ThiS is a small sulfur-carrier protein of bacterial thiamine biosynthesis. The site studied here was a patch of its β-strands and neighbouring loops, bound in the model by an antibody Fv.

Target sequence: MNPPVDTSTHTPAHAPVTVSVNGEPREVAPGTALDALVGTLTEAHSGVAAALNETVVPRAQWPLTPLAEGDRVEVLTAVQGG

Starting Fv: VH: QVQLQESGPGLVKPSETLSLTCTVSGGSISGLNYRWGWIRQPPGKGLEWIGSIYYSGSTNYNPSLKSRVTISVDTSKNQFSLKMNSMTAADTAVYYCARIQIIIVGGDGGSLVRDLDYWGQGTLVTVSS VL: QSALTQPPSVSGAPGQRVAISCTGSSANIGARNNVHWYQQLPRTAPKLLIYGNNYRASGVPDRFSGSQSGTSASLVITGLQPEDEADYFCQSYDSSSRRLVFGTGTKVTVL

Backbone model:
């Protein structure tokens, strides 16, 4: 009598979360917040804005904004180039 | 001043592939805040968005056209291109390239604006029957 | 079918006010996506006129104004001039299909 296989005990290490950044898929670790993601994309820590799912996220809220599977992030420069 | 100019054949045979190129001058195609789009207008009719591309190569296509459209970018030439397969008489139109500007309005908690701030002059593509 | 709806034509005499409606749905204008307006003079490319519902592009006279409410937007031209005779298109973003959508277009005739 074989017990049923319990797939709930099969725990992969730290399954990544997939988001899109400016239209491109990007994997991040579970619990990654928006500030960490933006930091991987640009060394400019000022003059950058970010939107999550079409809504602009204030910079003060980036560390408090965890990313979820399927989230869509747009990263923009706040200063327009000539 | 940023300028966009379409180039390519004005006549395409039915079932063949349209190939157009847009050359960007007076500014770089490699901009975080821009997407590069193709729009068409059948004679006497309205505007239809075909698709857009980010300078990294990421594309976004009109679902109704996606099966036969490919947009590509060549940053070293400051150009982006449109290929559209299986052309028919219904595809006869003026084809425009344009810059899609992404900006923020409404401050914190506001929204993204995606407007087309520079357009090419357009090129008429006729599909002969 | 995935177009924003505009009246096919409107007309007015010089100096009058005309308004052009742009009607969308809960997936585009009604999802708080902003509306932009383009003027297309005969045999020319469209030109950005209004962006972000109500901001005028550079060089656009203040007789052009835009607004948005609910699932609809409006372009108003006051003090109508002969050079305003053109086609006008609205445009927004459709959140459900993640694409740009244009209005059906309105021909403005100056009488």
């Amino acid at each position: 009598m074989n017990p049923p296989v319990d797939t709930s005990t099969h725990t992969p290490a730290h399954a990544p979360v997939t988001v899109s950044v400016n239209g491109e898929p990007r994997e991040v670790a579970p619990g990654t917040a928006l500030d960490a993601l933006v930091g991987t994309l640009t060394e400019a820590h000022s003059g950058v804005a970010a939107a999550l799912n079409e809504t602009v996220v204030p910079r003060a809220q980036w560390p408090l904004t965890p990313l979820a599977e399927g989230d869509r992030v747009e990263v923009l420069t706040a200063v327009q180039g000539g | 001043q940023v300028q966009l100019q379409e180039s390519g054949p004005g006549l395409v045979k039915p079932s063949e592939t349209l190939s157009l190129t847009c050359t960007v001058s007076g500014g770089s195609i490699s901009g975080l805040n821009y997407r590069w789009g193709w729009i068409r207008q059948p004679p006497g009719k309205g505007l239809e968005w075909i698709g857009s591309i980010y300078y990294s190569g990421s594309t976004n296509y009109n679902p109704s056209l996606k099966s036969r459209v490919t947009i590509s970018v060549d940053t070293s030439k400051n150009q982006f291109s449109l290929k559209m397969n299986s052309m028919t008489a219904a595809d006869t139109a003026v084809y425009y390239c344009a810059r899609i500007q992404i900006i923020i309005v409404g401050g914190d908690g506001g929204s993204l604006v995606r407007d087309l701030d520079y357009w090419g002059q357009g090129t008429l593509v006729t599909v002969s029957s | 079918q995935s177009a924003l709806t505009q009246p096919p034509s409107v007309s007015g005499a010089p100096g009058q006010r005309v308004a052009i409606s742009c009607t969308g749905s809960s997936a585009n204008i009604g999802a708080r996506n902003n509306v932009h307006w383009y003027q297309q003079l005969p045999r020319t490319a469209p030109k950005l006129l209004i962006y972000g519902n109500n901001y005028r592009a550079s060089g656009v006279p203040d007789r052009f104004s835009g607004s948005q409410s609910g699932t609809s937007a409006s372009l108003v031209i006051t003090g109508l001039q002969p050079e305003d005779e053109a086609d006008y298109f609205c445009q927004s973003y459709d959140s459900s299909s993640r694409r740009l959508v244009f209005g059906t277009g309105t021909k403005v005739t100056v009488l």

All structures and outcomes were computational predictions, not measurements. Numbering is sequential along each chain. Antibody residues are marked HC (heavy chain) or LC (light chain), and unmarked residues belong to ThiS. Each design was compared with the parent sequence, meaning the best one up to that point.

At the outset, CDR-H1 lay against Leu76 and Thr77, while CDR-H2 met Asn22 and Glu24. The long CDR-H3 reached across Ala51, Val56 and Leu76 to the acidic Glu54 and Glu74. LC Tyr93 and LC Arg98 touched Glu54 and Arg72, respectively.

With HC Ser111Ala, binding was expected to stay level with the parent sequence. This CDR-H3 residue only grazed Glu54 and Val56, before and after, so its hydroxyl apparently contributed little. The swap was not kept.

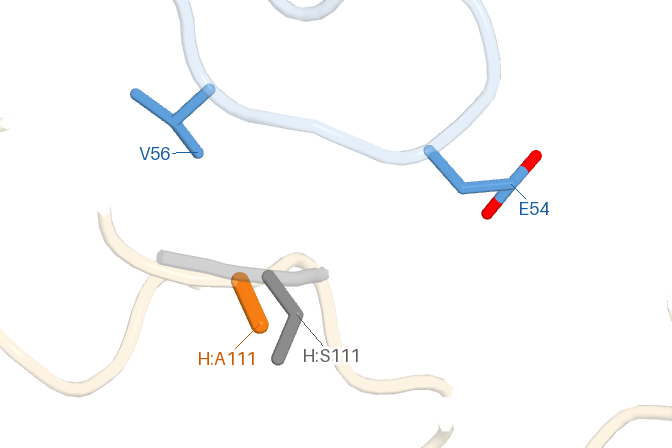
HC Ser111Ala beside Glu54 and Val56, with the old side chain gray, the new one orange and target residues blue. The close-ups each come from a single predicted structure, whose polar contacts are dashed; the text follows the consensus of the predictions, so the two can differ.

If HC Ile104Leu + Gly109Ser + Leu112Ser was made, binding was likely to be far poorer, and no reliable complex emerged. In the parent sequence, HC Ile104 covered Val56 and Leu76, HC Gly109 made a backbone hydrogen bond to Val56, and HC Leu112 rested on Ala51 and Glu74. Disturbing this largely hydrophobic CDR-H3 surface was a plausible cause, though no single swap could be blamed.

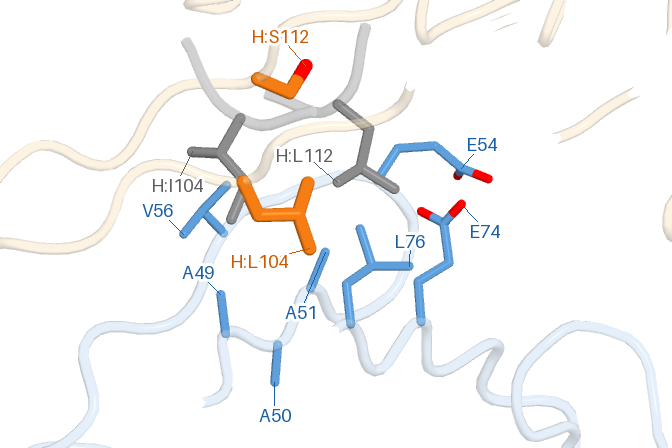
HC Ile104Leu and Leu112Ser with Ala51, Val56, Glu74 and Leu76.

Predicted affinity following HC Gly109His turned out essentially unchanged. The backbone hydrogen bond to Val56 disappeared and the histidine found no lasting partner, which suggested that the bond was dispensable. Glycine stayed.

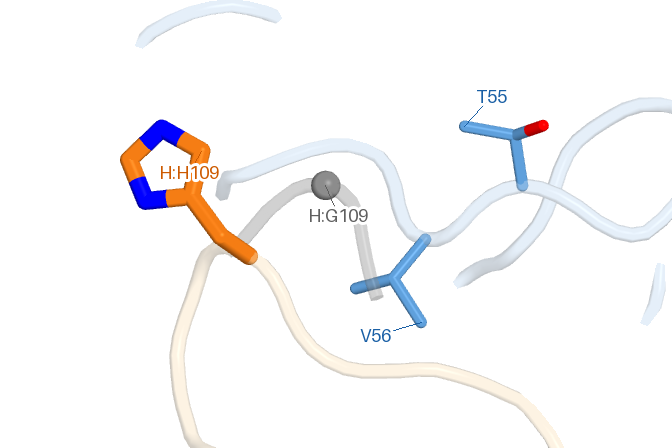
HC Gly109His near Thr55 and Val56.

Once HC Asn33Arg + Tyr54Asp + Ile103Thr was considered, binding was expected to fall sharply. HC Asn33 had touched Leu76 and hydrogen-bonded to Thr77, including its backbone. HC Tyr54 had bonded to Asn22, while HC Ile103 had no consistent contact. Two polar attachments were thus altered at once, and the variant could not be placed with confidence.

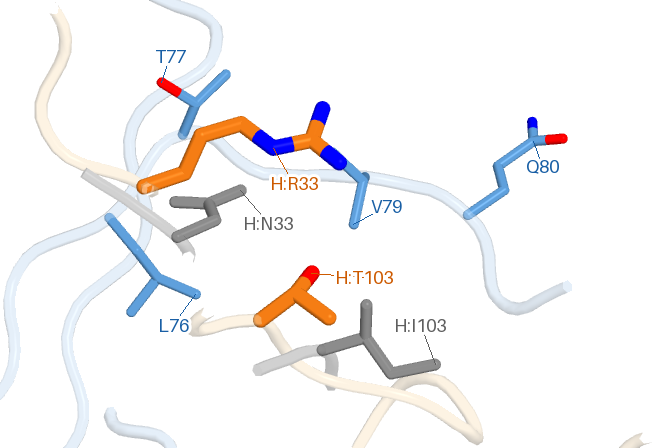
HC Asn33Arg and Ile103Thr near Leu76, Thr77, Val79 and Gln80.

With HC Tyr54Val + Ile102Leu, binding was likely to be comparable. The valine gave up the hydrogen bond to Asn22 and only brushed that residue. The leucine kept its hold on Leu76 and added Glu74, and HC Leu112 gained a backbone hydrogen bond to Glu54. Gains may have offset losses, and the parent sequence was retained.

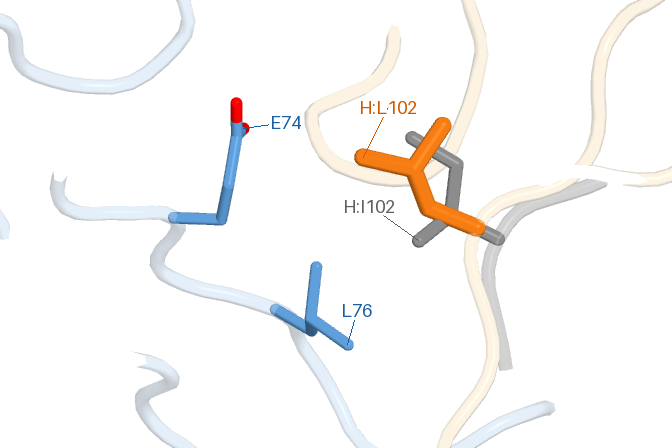
HC Ile102Leu against Glu74 and Leu76.

Modelled affinity following HC Tyr54Asp alone turned out lower, with no dependable binding geometry. Since valine had been tolerated here, albeit with a second swap, losing the ring's contact with Asn22 was probably not the whole story. A carboxylate close to Glu24 may also have been repelled.

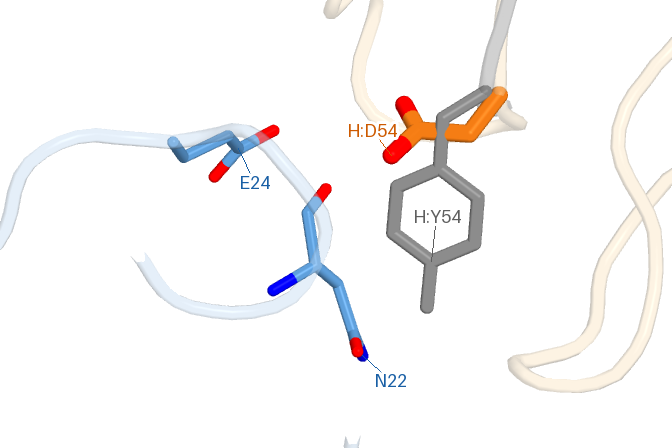
HC Tyr54Asp laid onto the earlier design's pose, beside Asn22 and Glu24.

For HC Arg35His, binding was expected to decrease. This CDR-H1 arginine had formed a salt bridge with Glu74, and the variant's position on the target was uncertain. Histidine is shorter and mostly neutral, so it presumably could not replace that pairing.

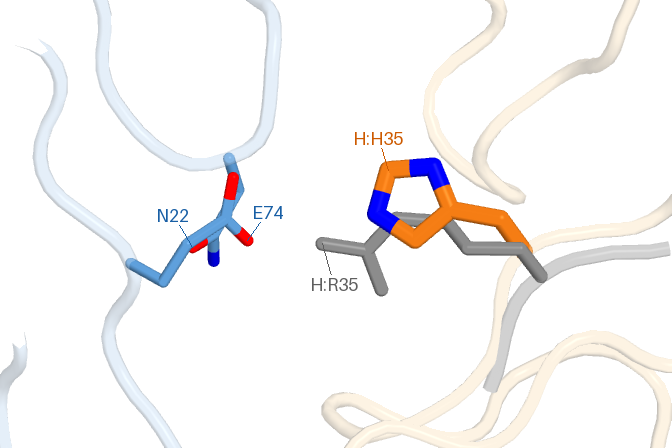
HC Arg35His with Asn22 and Glu74.

If HC Ser56Arg was made, binding was likely to be better. The CDR-H2 serine had hydrogen-bonded to Glu24, whereas the arginine lay along that side chain and formed a salt bridge with it. HC Ser58 moved its hydrogen bond from the backbone of Gly23 to that of Asn22, and HC Arg114 lost its salt bridge to Glu74. Either added surface or opposite charge could have explained the gain. This became the parent sequence.

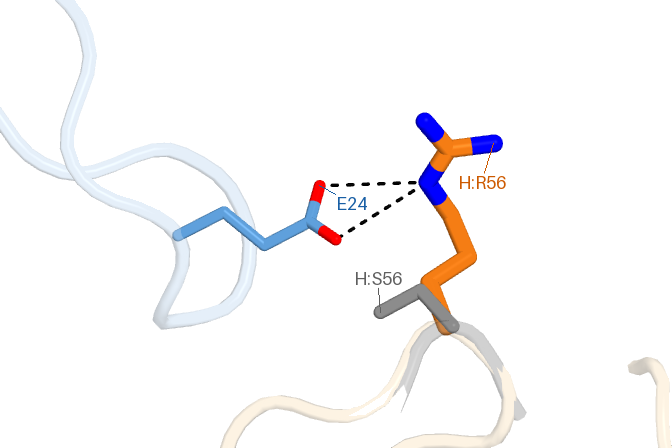
HC Ser56Arg next to Glu24.

Computed affinity following HC Asn33Asp + Ile103Arg turned out higher. The aspartate preserved the hydrogen bonding to Thr77 and now nestled against it instead of Leu76. HC residue 103 went from skimming Gly81 to skimming Leu76, and HC Leu112 took over a Leu76 contact from HC Ile102. A carboxylate is a good hydrogen-bond acceptor and may have suited Thr77, but the swaps were not separated. Both were carried forward.

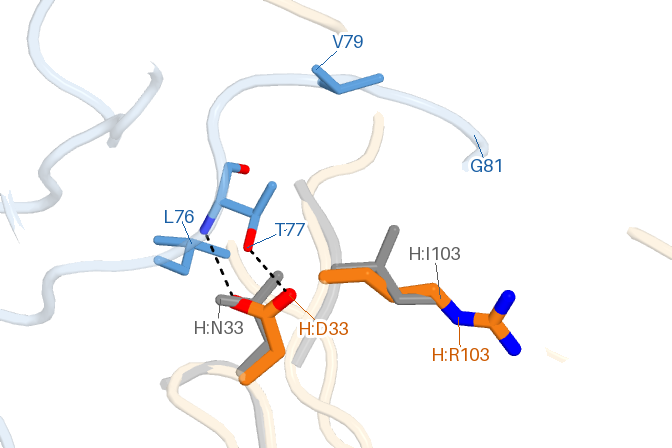
HC Asn33Asp and Ile103Arg with Leu76, Thr77, Val79 and Gly81.

Once HC Asp33Tyr + Tyr54Leu + Arg56Phe was considered, binding was expected to drop steeply, and the model settled on no clear arrangement. The original side chains had made polar bonds to Thr77, Asn22 and Glu24, respectively. Replacing all three with more hydrophobic groups probably left those partners poorly matched.

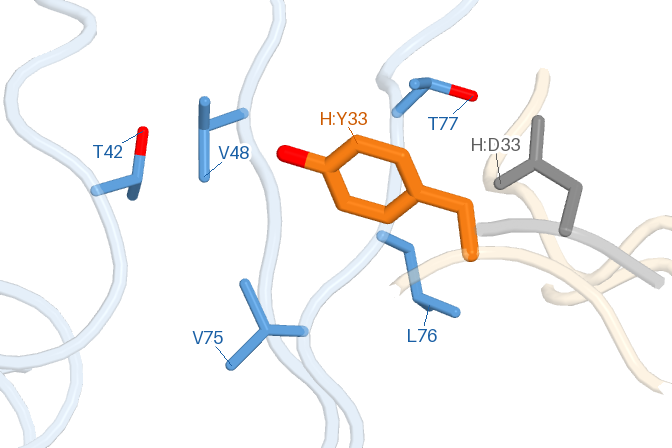
HC Asp33Tyr among Val48, Val75, Leu76 and Thr77.

With HC Arg56Leu, binding was likely to be comparable. Leucine lost the salt bridge but still leaned on Glu24, which picked up a hydrogen bond from HC Ser58. This suggested that covering Glu24 mattered more than pairing with its charge, although the new bond may have compensated. Arginine stayed.

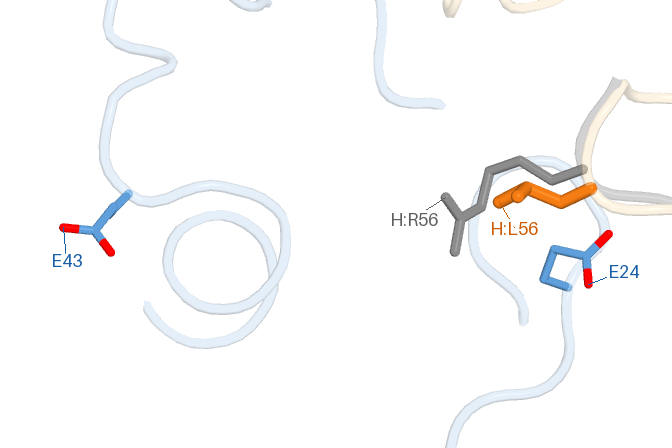
HC Arg56Leu with Glu24 and Glu43.

Predicted affinity following HC Tyr54Leu + Ser58Leu + Ile104Leu turned out far lower, without a trustworthy complex. The first two swaps removed the hydroxyls that had bonded to Asn22, and the third reshaped the side chain over Val56 and Leu76. HC Tyr54Leu and Ile104Leu had each appeared in an earlier steep decline, but neither was tested alone.

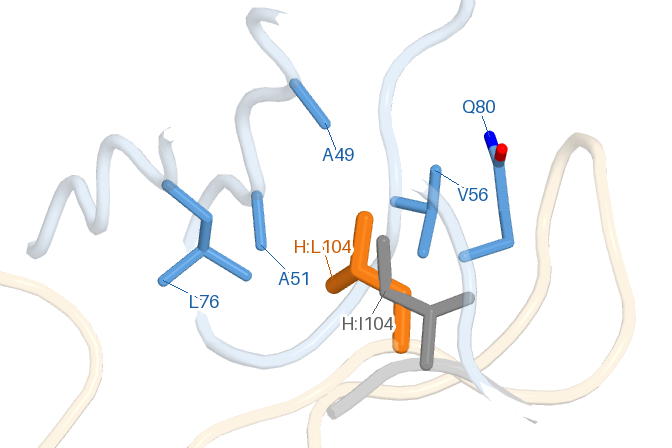
HC Ile104Leu with Ala49, Ala51, Val56 and Leu76.

For HC Gly109Phe, binding was expected to stay level. The backbone hydrogen bond to Val56 survived and the ring reached Pro58, while HC Arg56 came near the like-charged Arg26. As with histidine, the position seemed to accept bulk without a net benefit, and the swap was left behind.

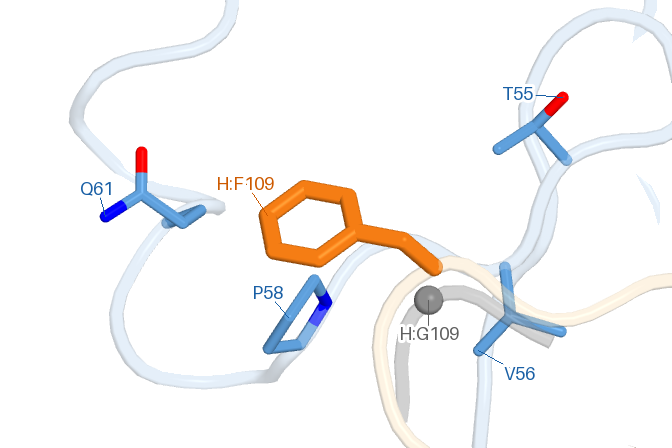
HC Gly109Phe near Val56, Pro58 and Gln61.

If HC Leu32Ile + Ser111Thr + Asp115Phe was made, binding was likely to be better. In CDR-H1, the isoleucine kept Leu76 and traded Val75 for Glu43. HC Thr111 remained marginal beside Val56, HC residue 115 had no stable target contact in either form, and HC Asp108 left Pro58. These contacts did not clearly explain the gain. All three swaps entered the parent sequence.

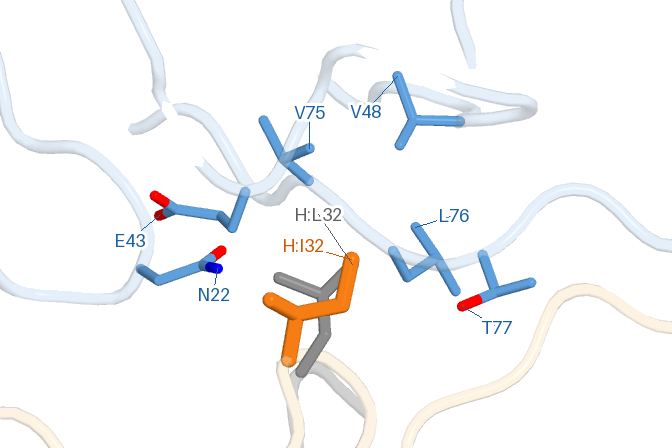
HC Leu32Ile with Glu43, Val75 and Leu76.

Modelled affinity following HC Arg56Trp + Ser58Thr + Arg114Lys turned out much lower. HC Arg56 had by then rested on Glu24 without a salt bridge, and the tryptophan scarcely reached it. The threonine stayed on Gly23 but lost the bond to the Asn22 backbone, while the lysine paired with Glu74 instead of Glu54. HC Arg35 also slipped off Asn22, and HC Tyr54 off Glu24. A general loosening around these target residues may have been responsible.

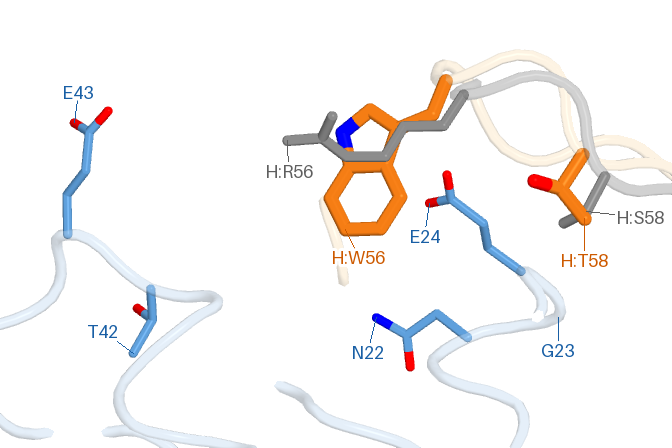
HC Arg56Trp and Ser58Thr with Asn22, Gly23 and Glu24.

Once HC Arg35Thr was considered, binding was expected to decrease. The arginine had lain against Asn22 and bridged to Glu74, and the short threonine held on to neither. Together with the histidine result, this pointed to a need for reach and positive charge.

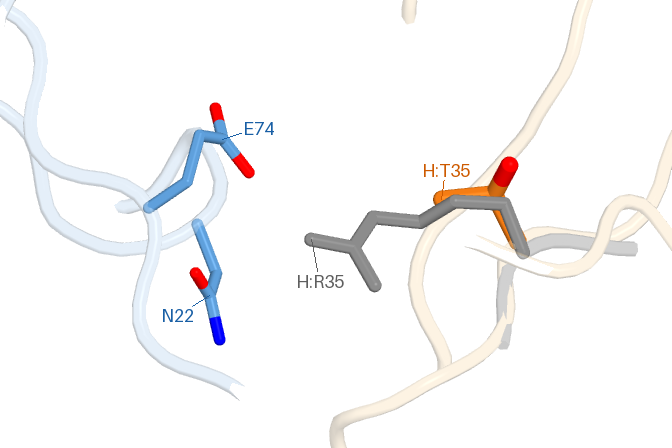
HC Arg35Thr with Asn22 and Glu74.

With HC Ile32Asp + Arg35Lys, binding was likely to be far poorer. The aspartate abandoned Glu43 and Leu76 and only grazed Asn22. Lysine kept the Glu74 salt bridge but not the Asn22 contact, and HC Tyr54 and HC Ser58 both lost their hydrogen bonds to Asn22. HC Asp33 and HC Ile102 replaced HC Leu112 on Leu76. An acid was probably ill-suited to a spot between a leucine and a glutamate, though the lysine may have shared the blame. Keeping the salt bridge was not enough.

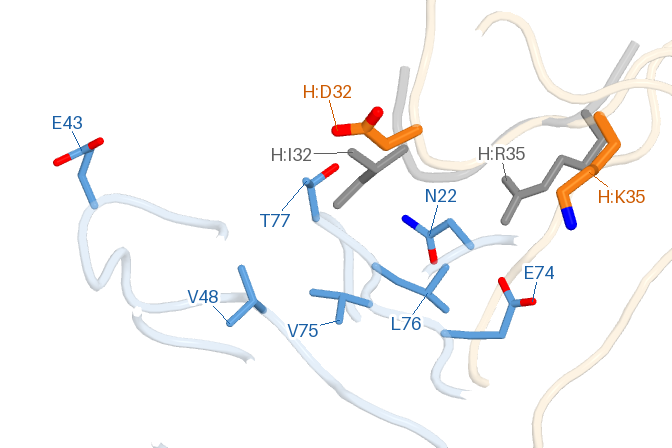
HC Ile32Asp and Arg35Lys with Asn22, Glu43, Glu74 and Leu76.

The best design overall combined HC Leu32Ile + Asn33Asp + Ser56Arg + Ile103Arg + Ser111Thr + Asp115Phe. It had a confidently modelled interface and was predicted to bind far better than the starting Fv.

Final Fv: VH: QVQLQESGPGLVKPSETLSLTCTVSGGSISGIDYRWGWIRQPPGKGLEWIGSIYYRGSTNYNPSLKSRVTISVDTSKNQFSLKMNSMTAADTAVYYCARIQIRIVGGDGGTLVRFLDYWGQGTLVTVSS VL: QSALTQPPSVSGAPGQRVAISCTGSSANIGARNNVHWYQQLPRTAPKLLIYGNNYRASGVPDRFSGSQSGTSASLVITGLQPEDEADYFCQSYDSSSRRLVFGTGTKVTVL

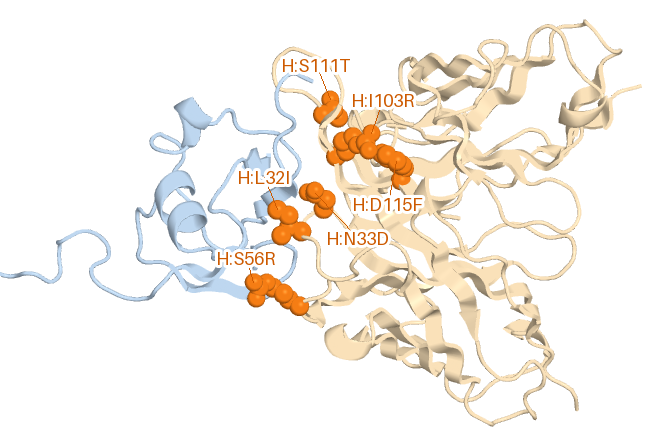
The final complex, with ThiS pale blue, the Fv pale orange and side chains that differ from the start as orange spheres.

Overall, the predictions favored a hydrophobic centre ringed by polar partners. HC Ile32, HC Ile104 and HC Leu112 covered Leu76, with HC Ile104 also on Val56. Around them, the favored arrangement had HC Arg35 paired with Glu74, HC Arg114 with Glu54, a compact hydrogen-bond acceptor at HC 33 for Thr77, and HC Tyr54 and HC Ser58 bonded to Asn22. At HC 56, arginine or leucine served to cover Glu24. HC 109 and HC 111 tolerated some variation, and the light-chain contacts went untested.

The clearest things to avoid, by prediction, were a shorter, neutral residue at HC 35 and aspartate at HC 54. On the less certain evidence of combined swaps, the models also disfavored polar residues at HC 32 or HC 112, leucine at HC 104, and bulky side chains at HC 33, as well as aromatic ones at HC 56. Every design that replaced two or more well-engaged side chains at once failed to improve predicted binding, and most fell far behind.